# Substitutions in a minibinder against a DUF4367 domain-containing protein

The target was a DUF4367 domain-containing protein from Eubacteriales.

Target sequence: MVLMTTLSLPIALAQQGTAIGLPSPIFEATAEEAAKASGTFGAKLPEGAMDISYSYIKGKDRPVIFQVIFTWEEAKCSIRVFKGTQIEDLSGMFYPWAYDEEITIGVYPSHVMYNEGEVGVVIWYDEHNELVYNASIEGDVTLEKLMDLAIVNTK

Starting binder sequence: QKKIYFPGLSEEAFEKVLKKHGFSVDDFEVEFKDKIIIRSMRKVKLDKKTKKSLVEDLADNMKN

Co-folded model of the target and the binder:
Amino acid sequence: MVLMTTLSLPIALAQQGTAIGLPSPIFEATAEEAAKASGTFGAKLPEGAMDISYSYIKGKDRPVIFQVIFTWEEAKCSIRVFKGTQIEDLSGMFYPWAYDEEITIGVYPSHVMYNEGEVGVVIWYDEHNELVYNASIEGDVTLEKLMDLAIVNTK
Amino acid sequence: QKKIYFPGLSEEAFEKVLKKHGFSVDDFEVEFKDKIIIRSMRKVKLDKKTKKSLVEDLADNMKN
Repeated sequence: MVLMTTLSLPIALAQQGTAIGLPSPIFEATAEEAAKASGTFGAKLPEGAMDISYSYIKGKDRPVIFQVIFTWEEAKCSIRVFKGTQIEDLSGMFYPWAYDEEITIGVYPSHVMYNEGEVGVVIWYDEHNELVYNASIEGDVTLEKLMDLAIVNTK
Repeated sequence: QKKIYFPGLSEEAFEKVLKKHGFSVDDFEVEFKDKIIIRSMRKVKLDKKTKKSLVEDLADNMKN
């Protein structure tokens, strides 16, 4: 008697990258599942975050990325967290930036890029935990709003 | 020269921490907008240990 185990191949929902064209599958998850899959602690959200959705992103030759998408201050926001040893932009936001500056936020090496009122990204690197954070705002972005997303996740 | 941002650090806490470490605001090139920004520390000669200790203490005082 032969037992055959058939694997159902899940159809990965792949979003083709805007610059390179290689899809990265995104998996809807709970916060705990996404943190576990990415090997991170996930992310904290600012007060007033709404429409919260967690996922993780598995790409070729990349760390697994924790992702949370939410509405905050009437804008679409995301926070991505992944293992790393340096600042790295995995935000998926590819724009010519009017403001683009390497900075430090508290003790964290950081990079801020934004077109005020349109879209922005702040990246910081937690050297102690070897975690890289990318926070994005699509909408009425200001430097202050980007810093507010960073501060809830820095200590 | 990179800017150092201290979001959530009040002007009062900034001055208090500086005084604790033997400095005043005038020892630094500083911007006061929505956030405390240190643009340069070259007005005061700081060794690496002193700079690290100061930055860590300032960062600990963010958000109250």

All structures and binding outcomes below were predicted computationally, and none came from an assay.

## The periphery and the first strand

Trial 1 substituted D to S at binder position 47, a loop site with no lasting target contact. With this substitution, the binder was predicted to rank alongside the baseline (the best design so far, here the starting one). S47 also stayed clear of the target, and although binder V55 gained contact with target V107, the baseline was retained.

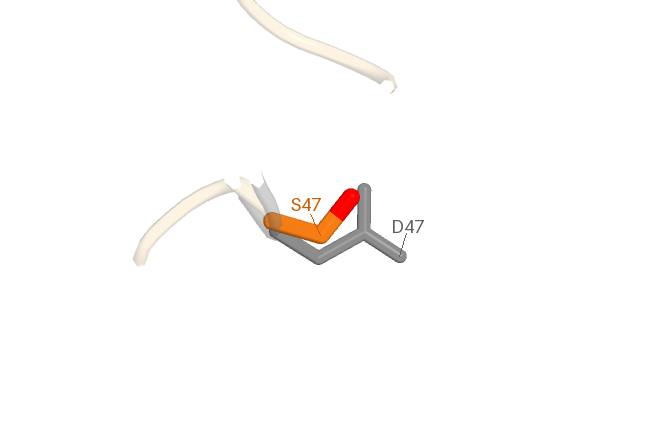
D to S at position 47, with the old side chain gray and the new one orange; target residues, blue in the close-ups, are too distant to appear. The close-ups each come from a single predicted structure, whose polar contacts are dashed; the discussion ignores those that don't recur across predictions.

Trial 2 combined E to D at position 29, in the second strand, with M to F at loop position 41. Neither original residue engaged the target consistently. The resulting binder outbound the baseline in the prediction, and both substitutions were kept. D29 and F41 made no steady target contacts either, leaving the gain unexplained.

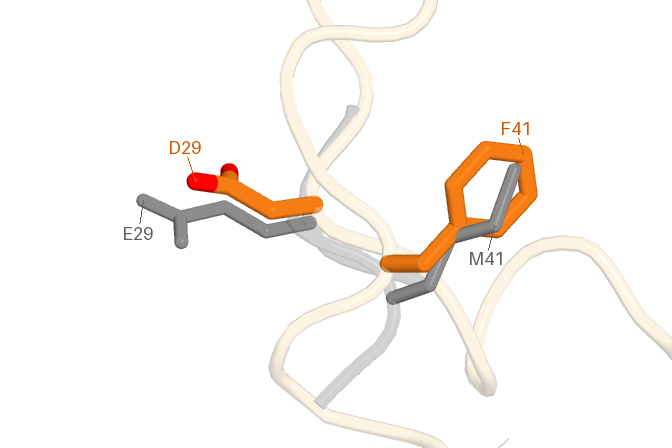
E to D at position 29 and M to F at position 41, with no target residue in range.

Trial 3 paired Y to W at position 5 with K to E at position 35. In the first strand, Y5 hydrogen-bonded to target Y99, lay against I103, I105, L143 and M147, and formed backbone hydrogen bonds with T104 and G106. Binder K35 touched target E144 and formed a salt bridge with D148. This variant seemed, as modelled, to bind less strongly than the baseline and was dropped. It could not be placed reliably on the target. The indole may have been too bulky, or E35 may have been repelled by the two acidic residues.

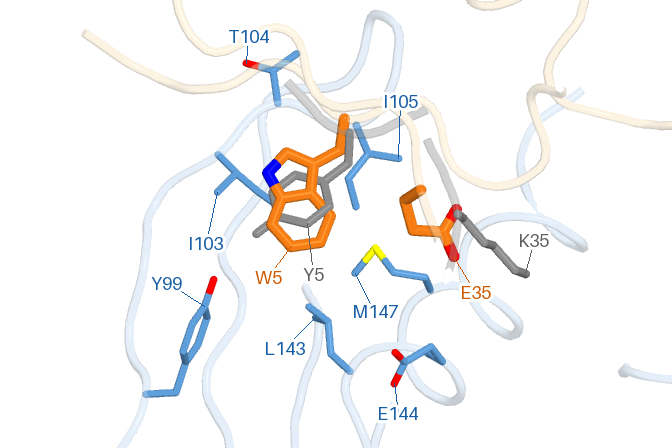
Y to W at position 5 and K to E at position 35, with target Y99, I103, T104, I105, L143, E144 and M147.

Trial 4 introduced K to R at position 3 and P to V at position 7. K3 formed a salt bridge with target E101 and a backbone hydrogen bond with T104, while P7 rested on target I105, M147 and I151. According to the prediction, the variant bound far worse than the baseline, which stood. No dependable binding geometry emerged. Since arginine preserves the charge, loss of the proline was the likelier cause, though it was not isolated.

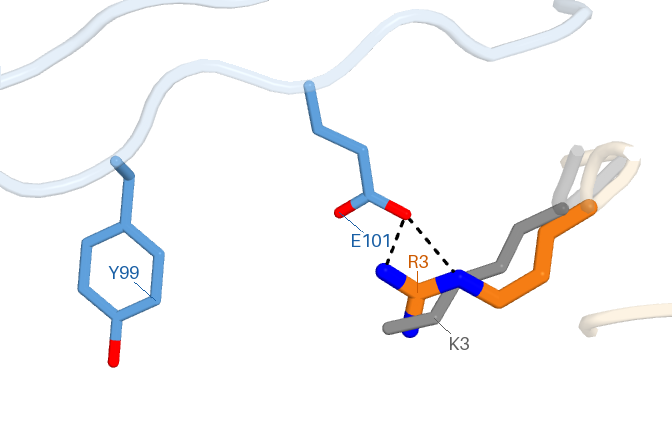
K to R at position 3, with target Y99 and E101.

Trial 5 made K to Q at position 3 and Y to F at position 5, replacing the partners of target E101 and Y99. Our model suggested that the pair left recognition essentially unchanged, and the baseline stayed. The salt bridge and the hydrogen bond to Y99 disappeared, but both residues kept their backbone hydrogen bonds, and F5 kept the hydrophobic contacts. Strand pairing and ring packing therefore appeared to matter more than these polar side-chain interactions.

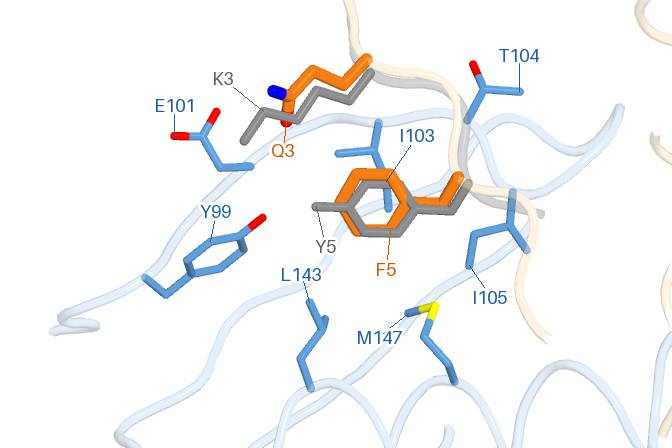
Y to F at position 5 and K to Q at position 3, with target Y99, E101, I103, T104, I105, L143 and M147.

## The binder's termini and the target's last helix

Trial 6 substituted K to V at position 63, in the binder's tail, where the lysine grazed target I151 and K155. With valine, the binder was predicted to rank above the baseline, and it became the new one. V63 only brushed I151, so the benefit may have come from removing a positive charge near target K155.

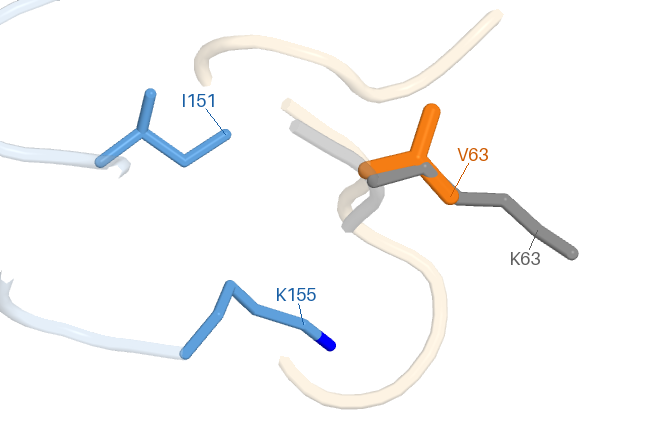
K to V at position 63, with target I151 and K155.

Trial 7 combined K to L at position 2 with I to V at position 4. K2 formed a salt bridge with target E102, and I4 lay against target T104. The binder with both substitutions underperformed the baseline in the model and was set aside. L2 and V4 touched the same partners, but the salt bridge was gone. Its loss or the smaller side chain at position 4 may have outweighed a new salt bridge between binder K35 and target E144.

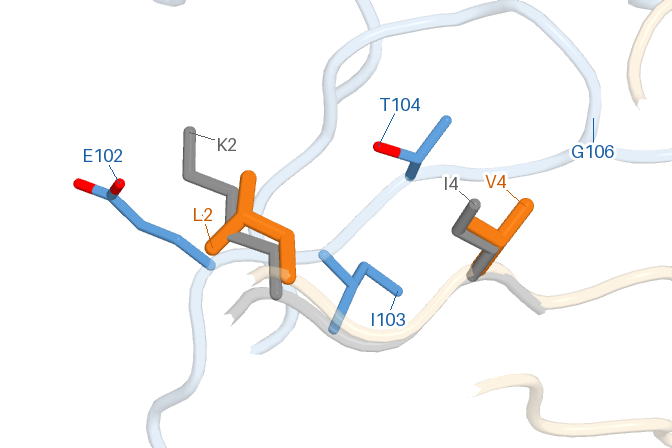
K to L at position 2 and I to V at position 4, with target E102, I103, T104 and G106.

Trial 8 substituted A to F at position 59, in the second helix, where alanine sat against target G106. The variant was expected to bind less strongly than the baseline and was not kept. F59 reached target G106, V107, Y108 and K155, with a backbone hydrogen bond to K155. However, binder I36 lost target M147, and binder M62 shifted from target G106 to I151. The large ring probably disturbed the neighbouring fit despite its added contacts.

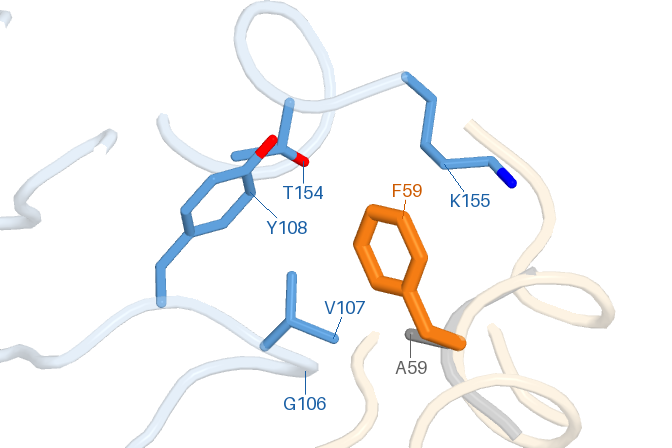
A to F at position 59, with target G106, V107, Y108, T154 and K155.

Trial 9 paired P to M at position 7 with N to D at position 64. P7 occupied the target's I105, M147 and I151 patch, and the terminal N64 touched target I151 and V152. According to the prediction, binding was far worse than for the baseline, which remained. The complex was too uncertain to assign contacts. Flexible methionine may have replaced the rigid ring poorly, or the added charge may have suited nonpolar neighbours badly.

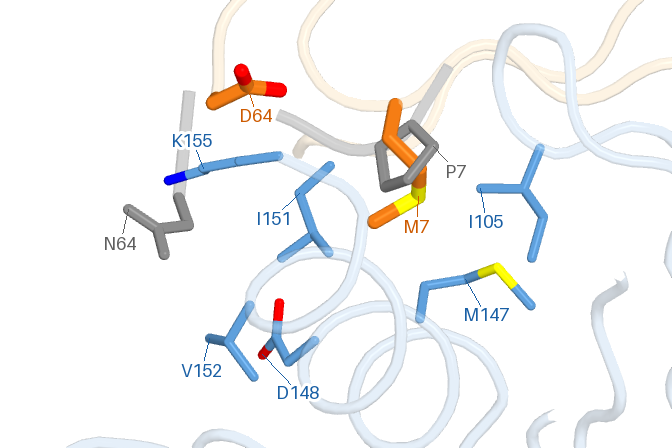
P to M at position 7 and N to D at position 64, with target I105, M147, D148, I151, V152 and K155.

Trial 10 substituted M to R at position 62, a tail residue lying against target G106. Our model suggested that this severely hindered recognition, and it was discarded. The binder had no well-defined placement. Arginine plausibly fitted badly at a site suited to methionine, bringing a positive charge close to target K155.

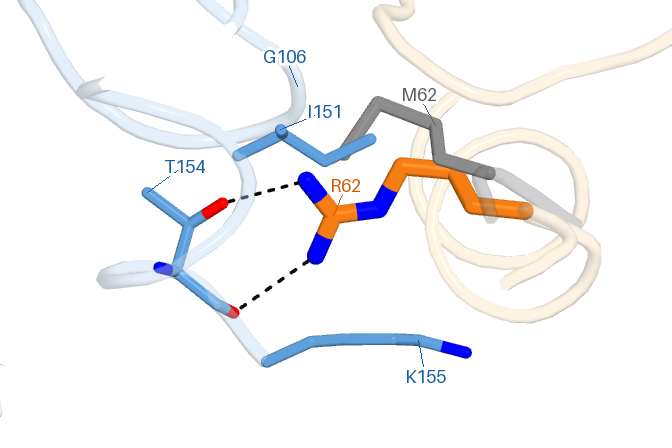
M to R at position 62, with target G106, I151, T154 and K155.

Trial 11 introduced P to A at position 7, on the target's hydrophobic patch, and E to R at position 56, which lightly touched target V107 from the second helix. With these substitutions, the binder was predicted to rank far below the baseline, and neither was kept. Its position on the target was unresolved. Loss of proline's shape was again a plausible cause, although the charge reversal could have contributed.

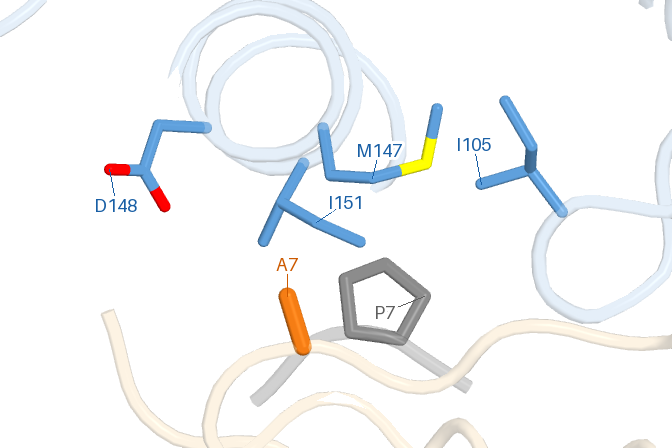
P to A at position 7, with target I105, M147, D148 and I151.

## The second and third strands and the interface rim

Trial 12 combined R to M at position 39, in the third strand, with D to S at position 47. Neither original residue had a persistent target contact. This binder was predicted to outbind the baseline by a wide margin and replaced it. Both new residues remained off the interface. Elsewhere, binder K33 gained contact with target L143, binder D34 no longer lay near the like-charged target E144, and binder K2 lost its packing against target E102. Because S47 alone had been neutral in an earlier background, M39 probably contributed more, perhaps by adjusting the binder's own fold.

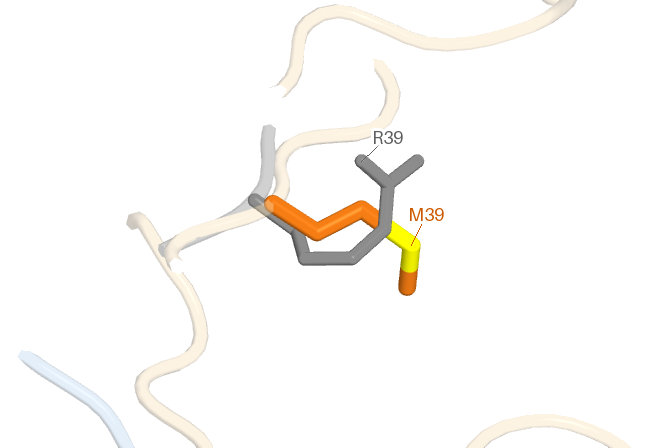
R to M at position 39, with no target residue in range.

Trial 13 made P to I at position 7 and K to D at position 33, replacing residues that touched the target's hydrophobic patch and L143, respectively. In the model, the variant appeared to bind far less strongly than the baseline and was dropped. I7 kept target M147 and I151 but exchanged I105 for E144. D33 lost target L143, and binder D34 returned to the vicinity of target E144. Altered packing and added negative charge beside an acidic surface could both have contributed.

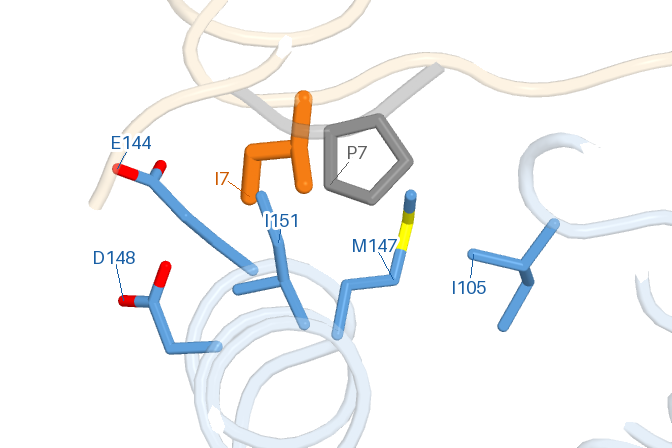
P to I at position 7, with target I105, E144, M147, D148 and I151.

Trial 14 substituted D to M at position 34 and N to M at position 64. D34, in a loop, lay near the like-charged target E116, and N64 touched target V152. According to the prediction, the variant bound far worse than the baseline, which was retained. M34 lay against target I105 and G106, while M64 had no stable contact. Those target residues normally met the binder's first strand, suggesting an unfavorable shift in binding geometry.

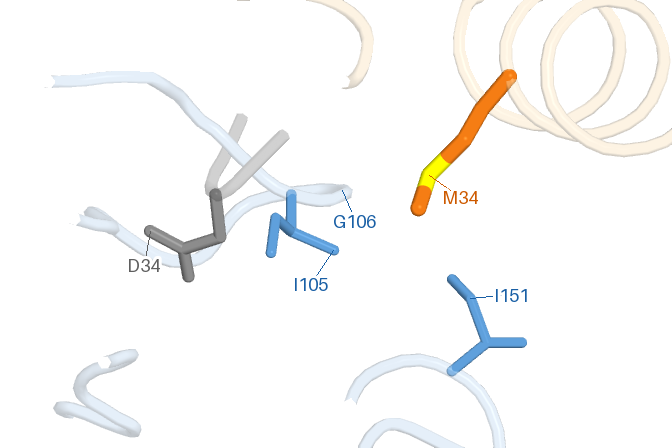
D to M at position 34, with the old binder overlaid on the new pose and target I105, G106 and I151 drawn.

Trial 15 paired K to Y at position 2 with M to L at position 62. K2 formed its salt bridge with target E102, while M62 touched target G106 and K155 and made a backbone hydrogen bond to K155. Our model suggested that the pair greatly hindered recognition, so the baseline stood. Y2 lost steady contact, and L62 kept the hydrogen bond but packed against target I151 instead. Position 2 may need its charge, and branched leucine may lack methionine's reach, but the effects were not separated.

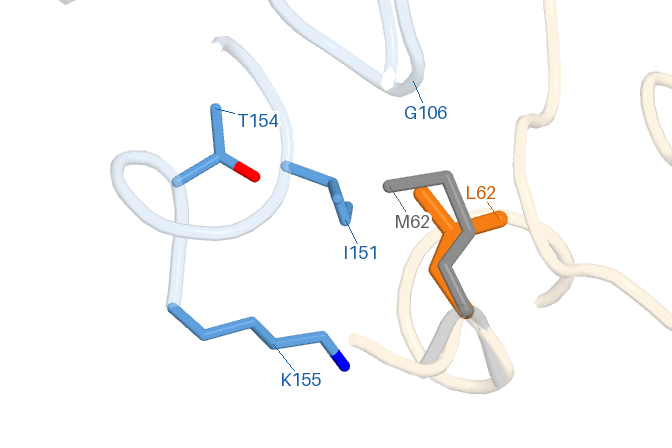
M to L at position 62, with target G106, I151, T154 and K155.

Trial 16 combined D to G at position 34, near target E116, with V to T at position 55, a helix residue skimming target G106 and V107. With both substitutions, the binder was predicted to rank above the baseline, and they were adopted. G34 lightly touched target E144, T55 kept valine's marginal contacts, and binder I36 gained contact with target E144. Glycine may have relieved repulsion without methionine's bulk, although threonine's share was unknown.

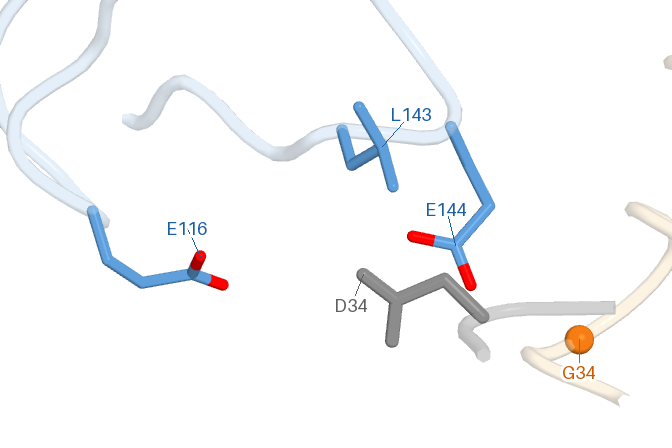
D to G at position 34, with target E116, L143 and E144.

## The interface as a whole

The best design came from trial 16 and carried D29, G34, M39, F41, S47, T55 and V63. It was predicted to bind far better than the starting binder, with a confidently modelled interface.

Final binder sequence: QKKIYFPGLSEEAFEKVLKKHGFSVDDFDVEFKGKIIIMSFRKVKLSKKTKKSLTEDLADNMVN

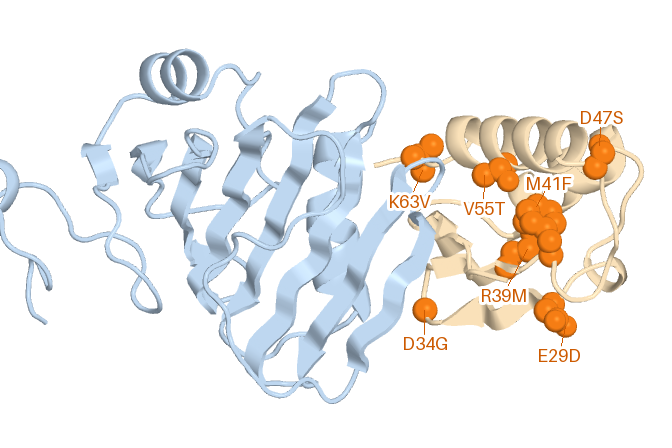
The final complex, with the target pale blue, the binder pale orange and side chains differing from the start as orange spheres.

The predictions favored a first strand paired with target T104 and G106 through the backbone of binder positions 3 and 5. Position 5 suited Y or F against target I103, L143 and M147, and position 7 suited proline against target I105, M147 and I151. Every variant lacking that proline fared far worse, though each carried a second substitution. Binder I4 on target T104, F6 on G106 and I36 on L143, E144 and M147 completed the core.

Around it, the predictions favored lysines at binder positions 2, 33 and 35, facing target E102, L143 and D148, on evidence from paired substitutions only. They also favored small A59 and flexible M62 beside target G106, uncharged V63, and N64 against target V152. They argued against bulk at position 59, arginine at 62 and, less certainly, acidic residues at 33 to 35. The retained substitutions all lay at the rim or away from the target, so the predicted gains came with the core residues left intact.